# Design review: a minibinder against a Pseudomonadota four-helix bundle protein

The binder covered a helical surface on a four-helix bundle protein from Pseudomonadota, where leucines and aromatic rings lay among charged, mostly acidic side chains. All structures and binding outcomes here were computed, and none was measured.

Target sequence: MADGRVGVATSVWDMIVFQKAYAAALEIHRIAQTFPKHEQYELASQLRRSSKSICANLAEGRARQQGSTAEFRRFALIALGSTDESALWCRFAKDLGYLTEDQFQKLSGQYVEIAKMLNGLIAKLK

Starting binder, 65 residues: DSEEILAEFKELVKNGKKSEVESEFRKLKKKFLKELRSGEEISKEESKAMYEIFRLYRRYKRENA

Co-folded model of the target and the binder:
Amino acid sequence: MADGRVGVATSVWDMIVFQKAYAAALEIHRIAQTFPKHEQYELASQLRRSSKSICANLAEGRARQQGSTAEFRRFALIALGSTDESALWCRFAKDLGYLTEDQFQKLSGQYVEIAKMLNGLIAKLK
Amino acid sequence: DSEEILAEFKELVKNGKKSEVESEFRKLKKKFLKELRSGEEISKEESKAMYEIFRLYRRYKRENA
């Protein structure tokens, strides 16, 4: 039965915040490959993990949405934490010389936007 | 200053109790994330020191798991 969810997106792929997080994760994946070899098990690994975690937690929360708004909200909060973590790793990558200023500004802006959208989602799910 | 904070954290991971290491790391991380989100000026020296603190903490956790 389609109770209150008729006309709502049926896939996490319809969520704008997910699309933005996914695009950022793909860009991170490509750029992190250029980091020094010693960072492949350190900063690059952490950044790839945290950027993909945003997507994974949104997907998990979306899958639980029909059963529990509280569960969706909990996974959105985890995704927000991963967003902050991704911004943190990007800042380290810039200051260590692995990202250009332009690359950093683009990625940082993407994560600021994702964080704003997640905060809006979290507030809506109260 | 950032060099001093890093030196203190190095001593803490060598000599401190698990609860003290966890508490101090959480405090430093929270402060740094707050500064980053607020758009405050963070020097490269402060950023590099914080990155080293993250590395030390990750090593500490592996060795004390």
């Amino acid at each position: 039965m389609a109770d209150g969810r008729v006309g709502v997106a049926t896939s996490v792929w319809d969520m704008i915040v997910f699309q933005k997080a996914y695009a950022a994760a793909l860009e991170i994946h490509r750029i992190a490959q250029t980091f020094p070899k010693h960072e492949q098990y350190e900063l690059a690994s952490q950044l790839r993990r945290s950027s993909k975690s945003i997507c994974a937690n949104l997907a998990e929360g979306r899958a639980r949405q029909q059963g529990s708004t509280a569960e969706f909200r909990r996974f959105a909060l985890i995704a927000l934490g991963s967003t902050d973590e991704s911004a943190l790793w990007c800042r380290f990558a810039k200051d260590l010389g692995y990202l250009t200023e332009d690359q950093f500004q683009k990625l940082s802006g993407q994560y600021v936007e994702i964080a704003k959208m997640l905060n809006g989602l979290i507030a809506k799910l109260k | 200053d950032s060099e001093e904070i890093l030196a203190e954290f190095k001593e803490l991971v060598k000599n401190g109790k698990k609860s003290e290491v966890e508490s101090e790391f959480r405090k430093l991380k929270k402060k740094f994330l707050k500064e980053l989100r607020s758009g405050e000026e963070i020097s490269k020296e402060e950023s590099k020191a914080m990155y080293e603190i993250f590395r030390l903490y990750r090593r500490y956790k592996r060795e004390n798991a």

At the start, the binder's second helix met target D84, L88, R91 and F92, and the following loop also reached R91. Its third helix lay across target L43, L88, W89, F92 and L96, with polar links to E39, E42 and D95. A script chose the edits, applying each step to the current lead, the best design so far.

## Step 1: R37Q, I42A, F54L

R37Q, I42A and F54L were predicted to be a large regression from the starting design. Originally, R37 formed a salt bridge with target D84, the I42 backbone hydrogen-bonded to target R91, and F54 rested on target L88, W89 and F92. The variant could not be placed reliably, so its contacts offered no explanation.

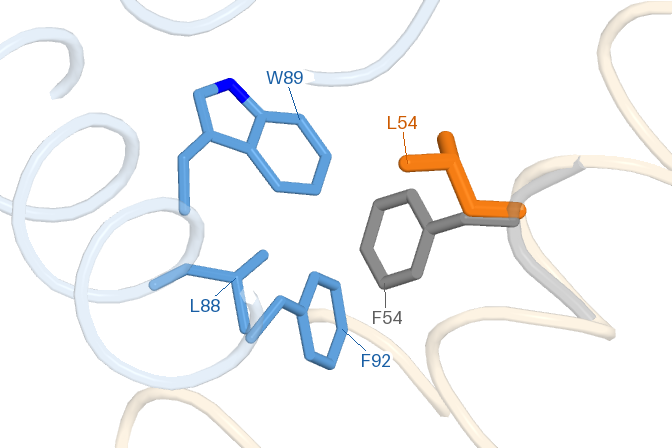
Binder F54L beside target L88, W89 and F92, with the old side chain gray, the new one orange and target residues blue. In every panel, a dashed line is a polar contact in that particular model; a bond that most other predictions lack is treated as absent in the text.

## Step 2: R37M, R58Y

Predicted binding decreased with R37M and R58Y. Methionine only grazed target D84 and A87, while tyrosine lay against target W89 instead of E42 and Q46. Losing the arginines' salt bridges to D84 and E42 probably outweighed the new packing, and the starting design stayed.

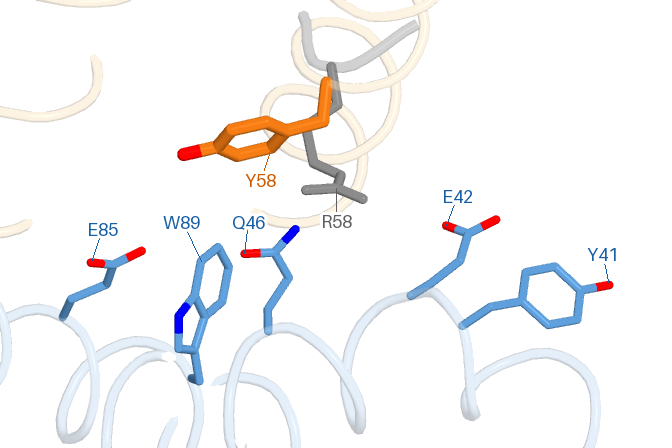
Binder R58Y near target E42, Q46 and W89.

## Step 3: L36M, R37K

Modelling L36M and R37K suggested better binding, and both were carried forward. Lysine preserved the salt bridge to target D84, while flexible methionine kept target R91 and also reached L88. That added hydrophobic contact may have helped, though the edits were not separated here.

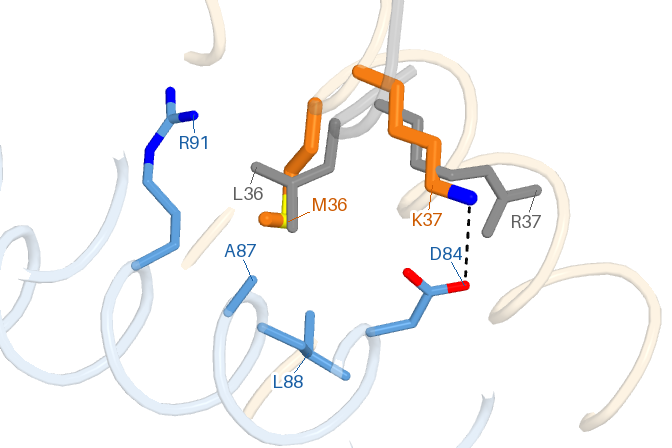
Binder L36M and R37K beside target D84, A87, L88 and R91.

## Step 4: S19A, K37M

S19A and K37M gave a computed regression from the current lead. Binder position 19 had no lasting target contact in either form. M37 still touched target D84 but had no charge to pair with it, the likelier source of the loss.

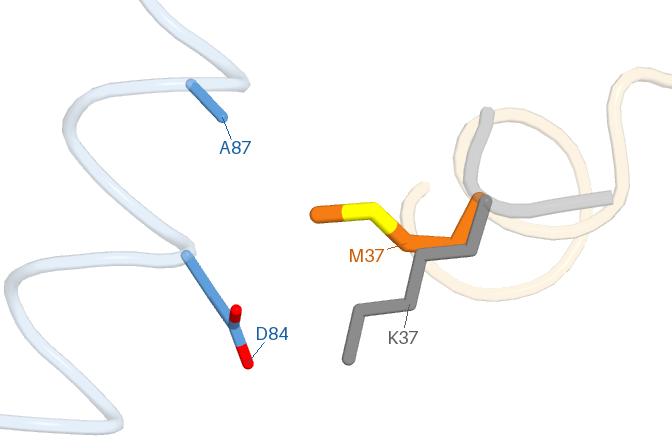
Binder K37M beside target D84 and A87.

## Step 5: M36F, F54L

Expected binding fell with M36F and F54L. F36 added target A87 to L88 and R91, but L54 held only target W89, giving up L88 and F92. Poorer coverage of this hydrophobic patch may have outweighed the gains, which included a salt bridge from binder K29 to target E85.

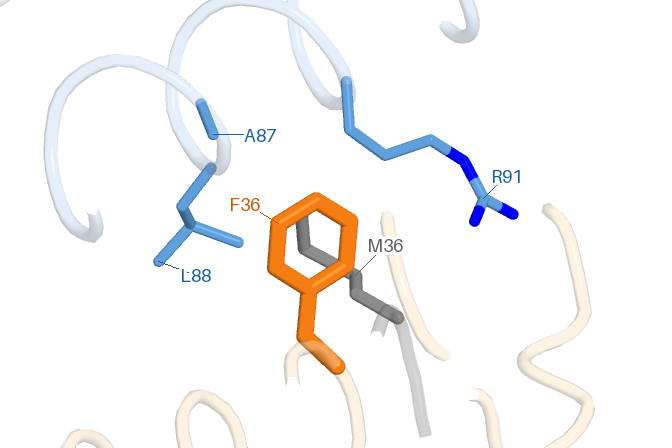
Binder M36F near target A87, L88 and R91.

## Step 6: K37Y, Y51G, F54S

Modelling K37Y, Y51G and F54S suggested far poorer binding. No dependable bound arrangement emerged. The edits removed the charge facing target D84, the hydrogen bond to target E39 and the rings covering the hydrophobic patch, any of which could have mattered.

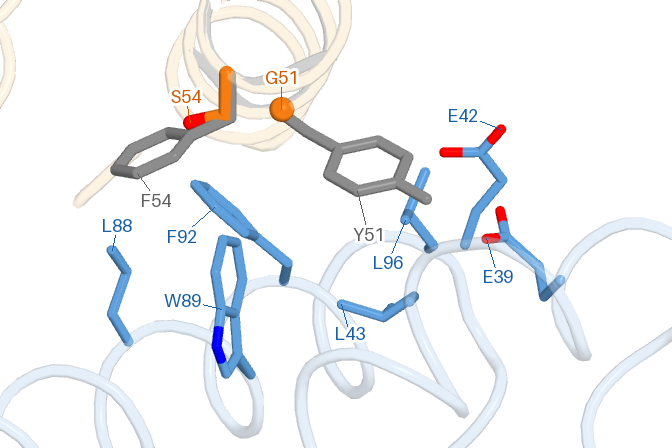
Binder Y51G and F54S, laid onto the earlier design's pose, near target E39, L43, W89 and F92.

## Step 7: K17T, F25Y, M36L

K17T, F25Y and M36L brought essentially no predicted change from the current lead and were not kept. Binder positions 17 and 25 made no steady target contact. L36 covered target A87, L88 and R91, so methionine was not needed to reach L88. Binder F54 traded target L88 and F92 for Q46.

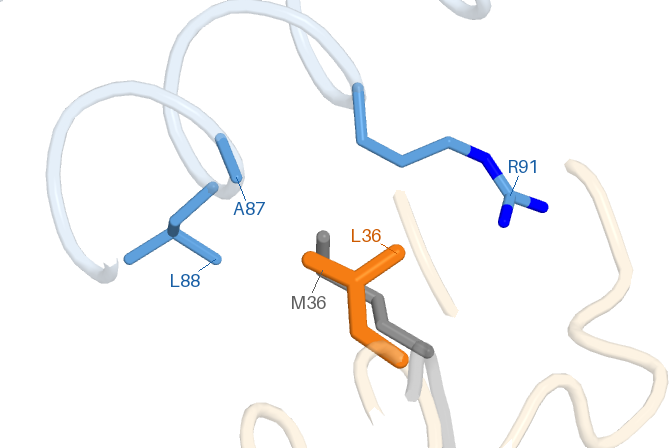
Binder M36L beside target A87, L88 and R91.

## Step 8: L33M, S47G, M50F

Predicted binding dropped sharply with L33M, S47G and M50F. M33 extended from target L88 to D84 and E85, and F50 stayed on target F92, but G47 lost serine's hydrogen bond to target D95. Glycine also tends to destabilize helices, making it a plausible but unisolated cause.

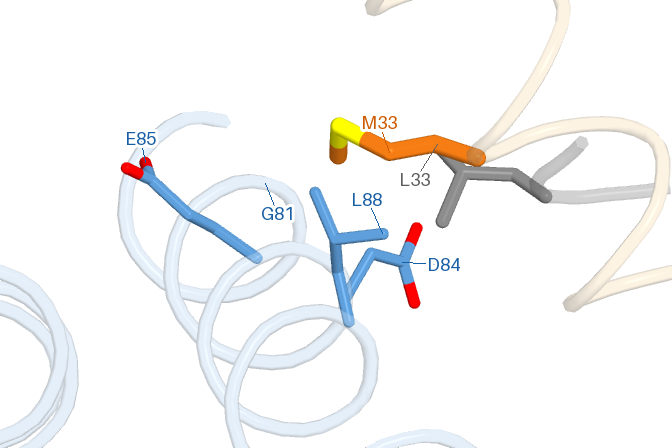
Binder L33M near target D84, E85 and L88.

## Step 9: E46D, K48I, E63A

Modelling E46D, K48I and E63A suggested roughly unchanged binding, so the current lead stood. Binder positions 46 and 63 had no persistent target contact. K48 had leaned on target L96, whereas isoleucine only brushed D95 and L96, implying that this packing mattered little.

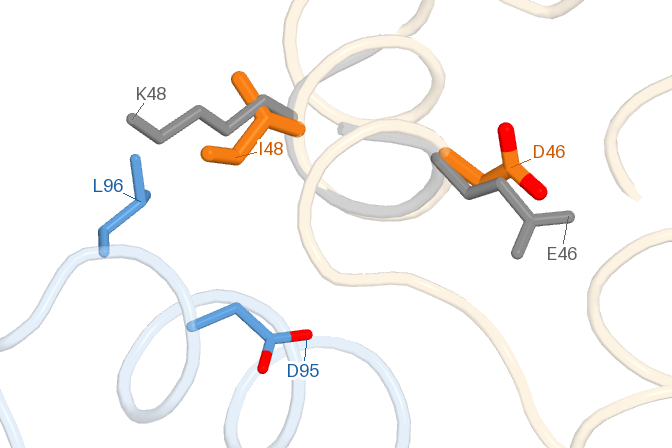
Binder K48I and E46D with target D95 and L96.

## Step 10: M36Y, R58L

M36Y and R58L were a large predicted regression. Y36 met target A87 and R91 but left L88. L58 retained target Q46 but could not replace arginine's salt bridge to target E42. Both lost packing and lost charge pairing may have contributed.

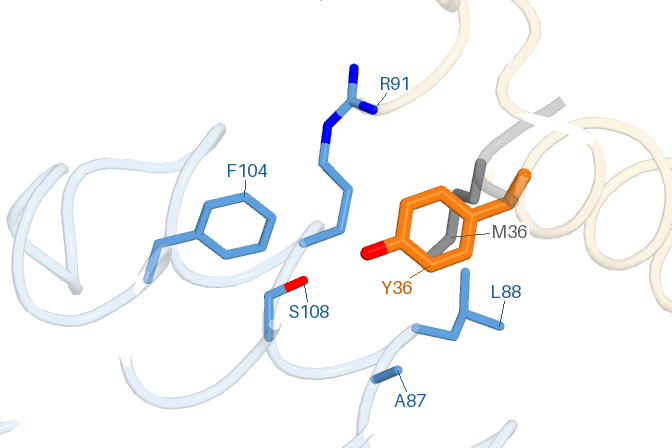
Binder M36Y near target A87, L88 and R91.

## Step 11: S47H, F54I

Computed binding decreased steeply with S47H and F54I, and the binder's placement became uncertain. Histidine may have been too bulky where serine bonded to target D95, and branched isoleucine may have fitted poorly where phenylalanine spanned target L88, W89 and F92.

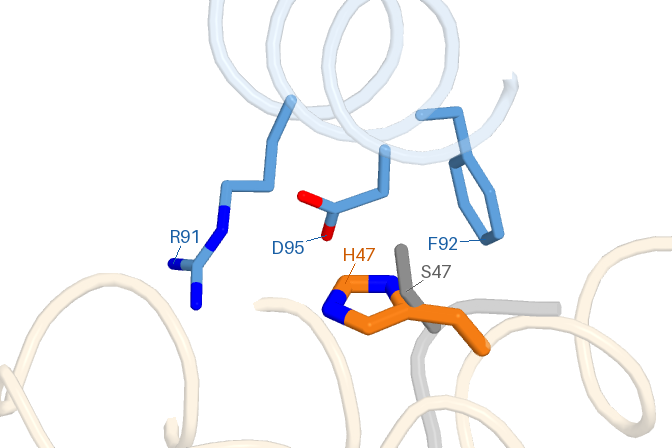
Binder S47H near target R91, F92 and D95.

## Step 12: R55H, R58L

Modelling R55H and R58L suggested much poorer binding. H55 settled against target E42, which R55 had only skimmed, while L58 again kept target Q46 without the E42 salt bridge. The shared edit with step 10 cast suspicion on leucine beside this acidic edge.

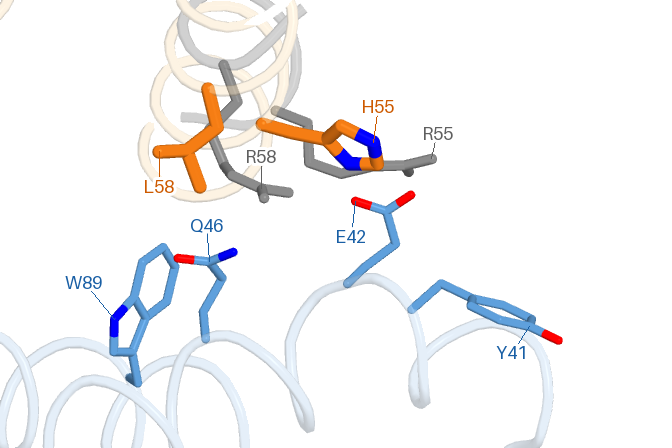
Binder R58L and R55H near target Y41, E42, Q46 and W89.

## Step 13: F25Y, L33I, M50H

F25Y, L33I and M50H were a predicted improvement and entered the current lead. Y25 lightly touched target W89, I33 added target D84 to L88, and H50 remained on target F92. Binder K29 gained packing and a salt bridge to target E85, while binder F54 left target L88 and F92. That bridge had also appeared in steps 5 and 8, so it did not guarantee a gain.

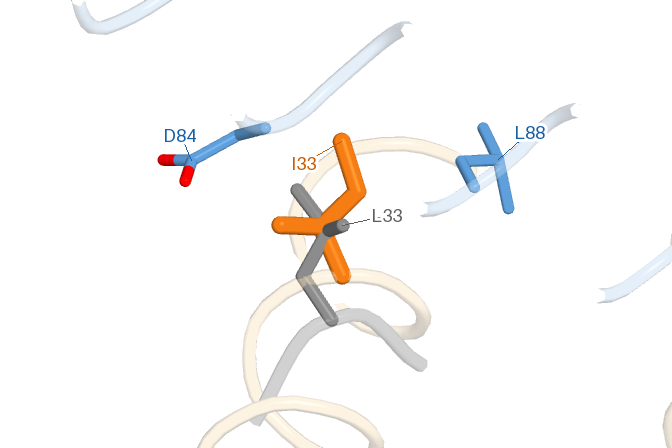
Binder L33I beside target D84 and L88.

## Step 14: K31A, F32M, L56T

Predicted binding increased with K31A, F32M and L56T, and all were kept. Binder positions 31 and 56 had no stable target contact. M32 held target L88 but released F92, which binder F54 regained. Binder K29 lost some packing and I42 its backbone bond to target R91, so the contacts did not clearly explain the gain.

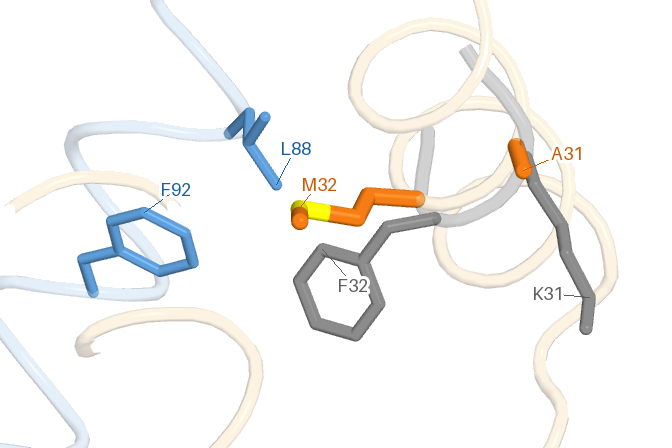
Binder F32M and K31A with target L88 and F92.

## Step 15: S19A, K48I, F54M

Modelling S19A, K48I and F54M suggested poorer binding. A19 stayed off the interface, and I48 just reached target L96. M54 kept target L43, Q46 and W89 but lost E42 and F92, and binder R58 lost its bonds to target Y41 and E42. The ring may have both filled the patch and helped position that arginine.

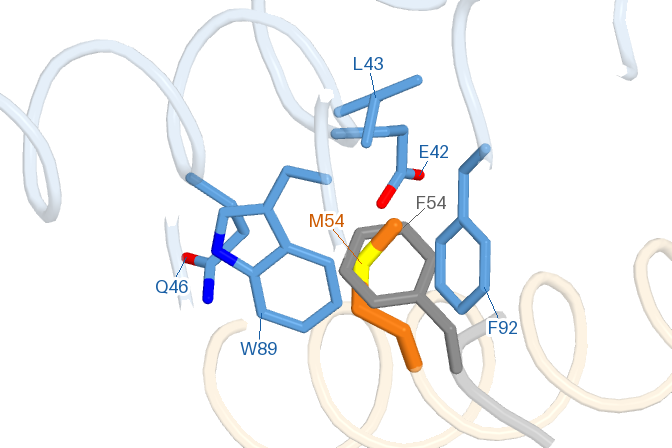
Binder F54M among target E42, L43, Q46, W89 and F92.

## Step 16: M36L, K37R, H50M

M36L, K37R and H50M, all returns to starting residues, were a computed regression. L36 kept target A87, L88 and R91, and M50 kept target F92. R37 preserved the salt bridge to target D84 without lysine's packing there. Such similar contacts left the cause unresolved.

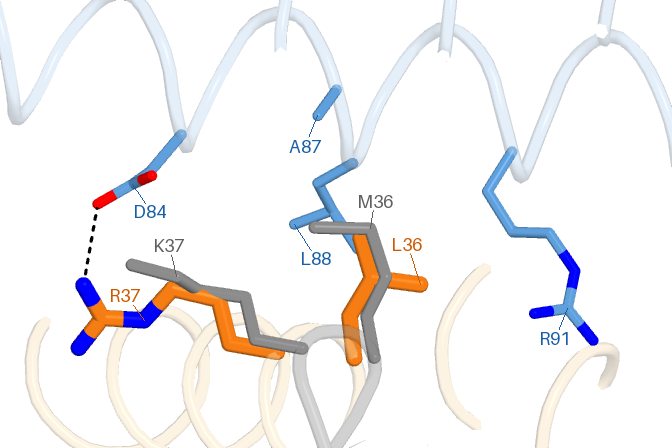
Binder M36L and K37R beside target D84, A87, L88 and R91.

## Step 17: R26E, M36L, R58Y

Expected binding was about level after R26E, M36L and R58Y, which were not adopted. Binder position 26 lay outside the interface, and L36 kept methionine's partners. Y58 lost the bonds to target Y41 and E42 but rested on Q46 and W89. Binder R59 took over the E42 salt bridge, perhaps explaining the contrast with step 2.

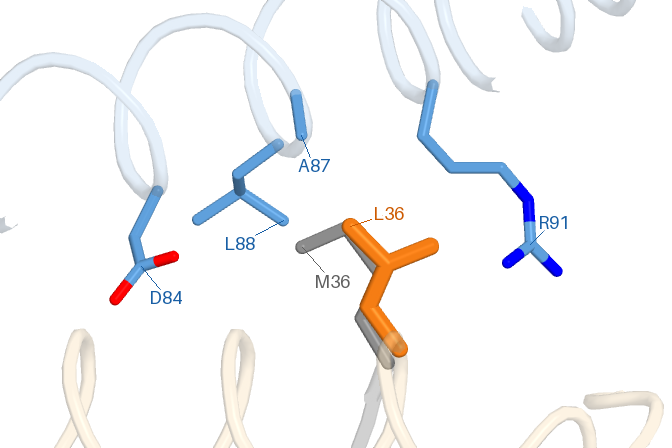
Binder M36L near target D84, A87, L88 and R91.

## Step 18: K29E, I42T, Y51N

Modelling K29E, I42T and Y51N suggested far weaker binding, with no trustworthy placement. K29E reversed the charge that had paired with target E85, and I42T shrank the residue against target R91. Asparagine probably lacked tyrosine's reach to target E39, F92 and L96. Their separate effects remained unknown.

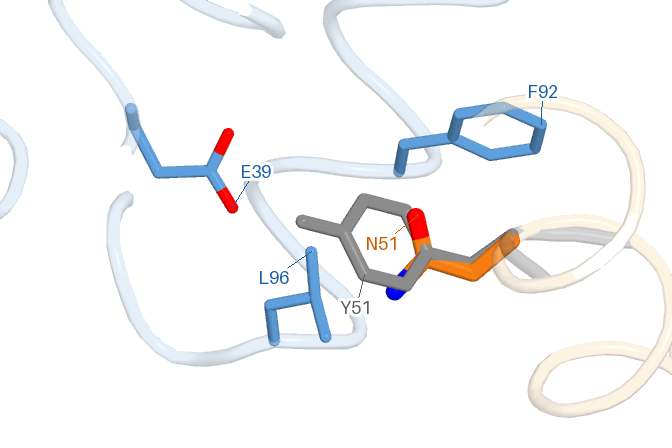
Binder Y51N, laid onto the earlier design's pose, near target E39, F92 and L96.

## The combined edits

The best design came from step 14 and carried F25Y, K31A, F32M, L33I, L36M, R37K, M50H and L56T. It was predicted to bind far better than the start, with a confidently modelled interface.

Final binder: DSEEILAEFKELVKNGKKSEVESEYRKLKKAMIKEMKSGEEISKEESKAHYEIFRTYRRYKRENA

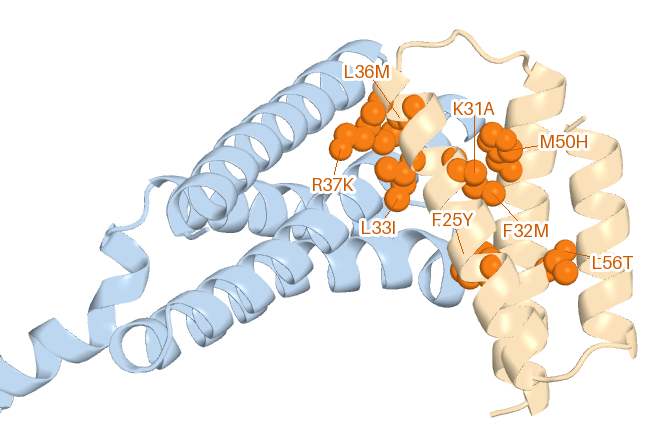
The final complex, with the target pale blue, the binder pale orange and side chains that differ from the start as orange spheres.

## What the predictions favored

The predictions favored a hydrophobic center bordered by partners for the target's acids. Binder F54 covered target L43, W89 and F92, while binder Y51 combined ring packing on target F92 and L96 with a hydrogen bond to E39. Binder M32, I33 and M36 gathered around target L88, and binder H50 lay on F92. Leucine appeared tolerable at position 36.

At the rim, the favored design paired binder K29 with target E85, binder K37 with target D84, and binder R58 and R62 with target E42. The small hydroxyl side chain of binder S47 suited target D95.

Because edits came in groups, the cautions remained inferences. On the binder, the predictions argued against replacing Y51 or F54, neutralizing position 37, reversing the charge at 29, placing aromatics at 36, using glycine or histidine at 47, and removing R58 without another positive side chain taking up its salt bridge to target E42.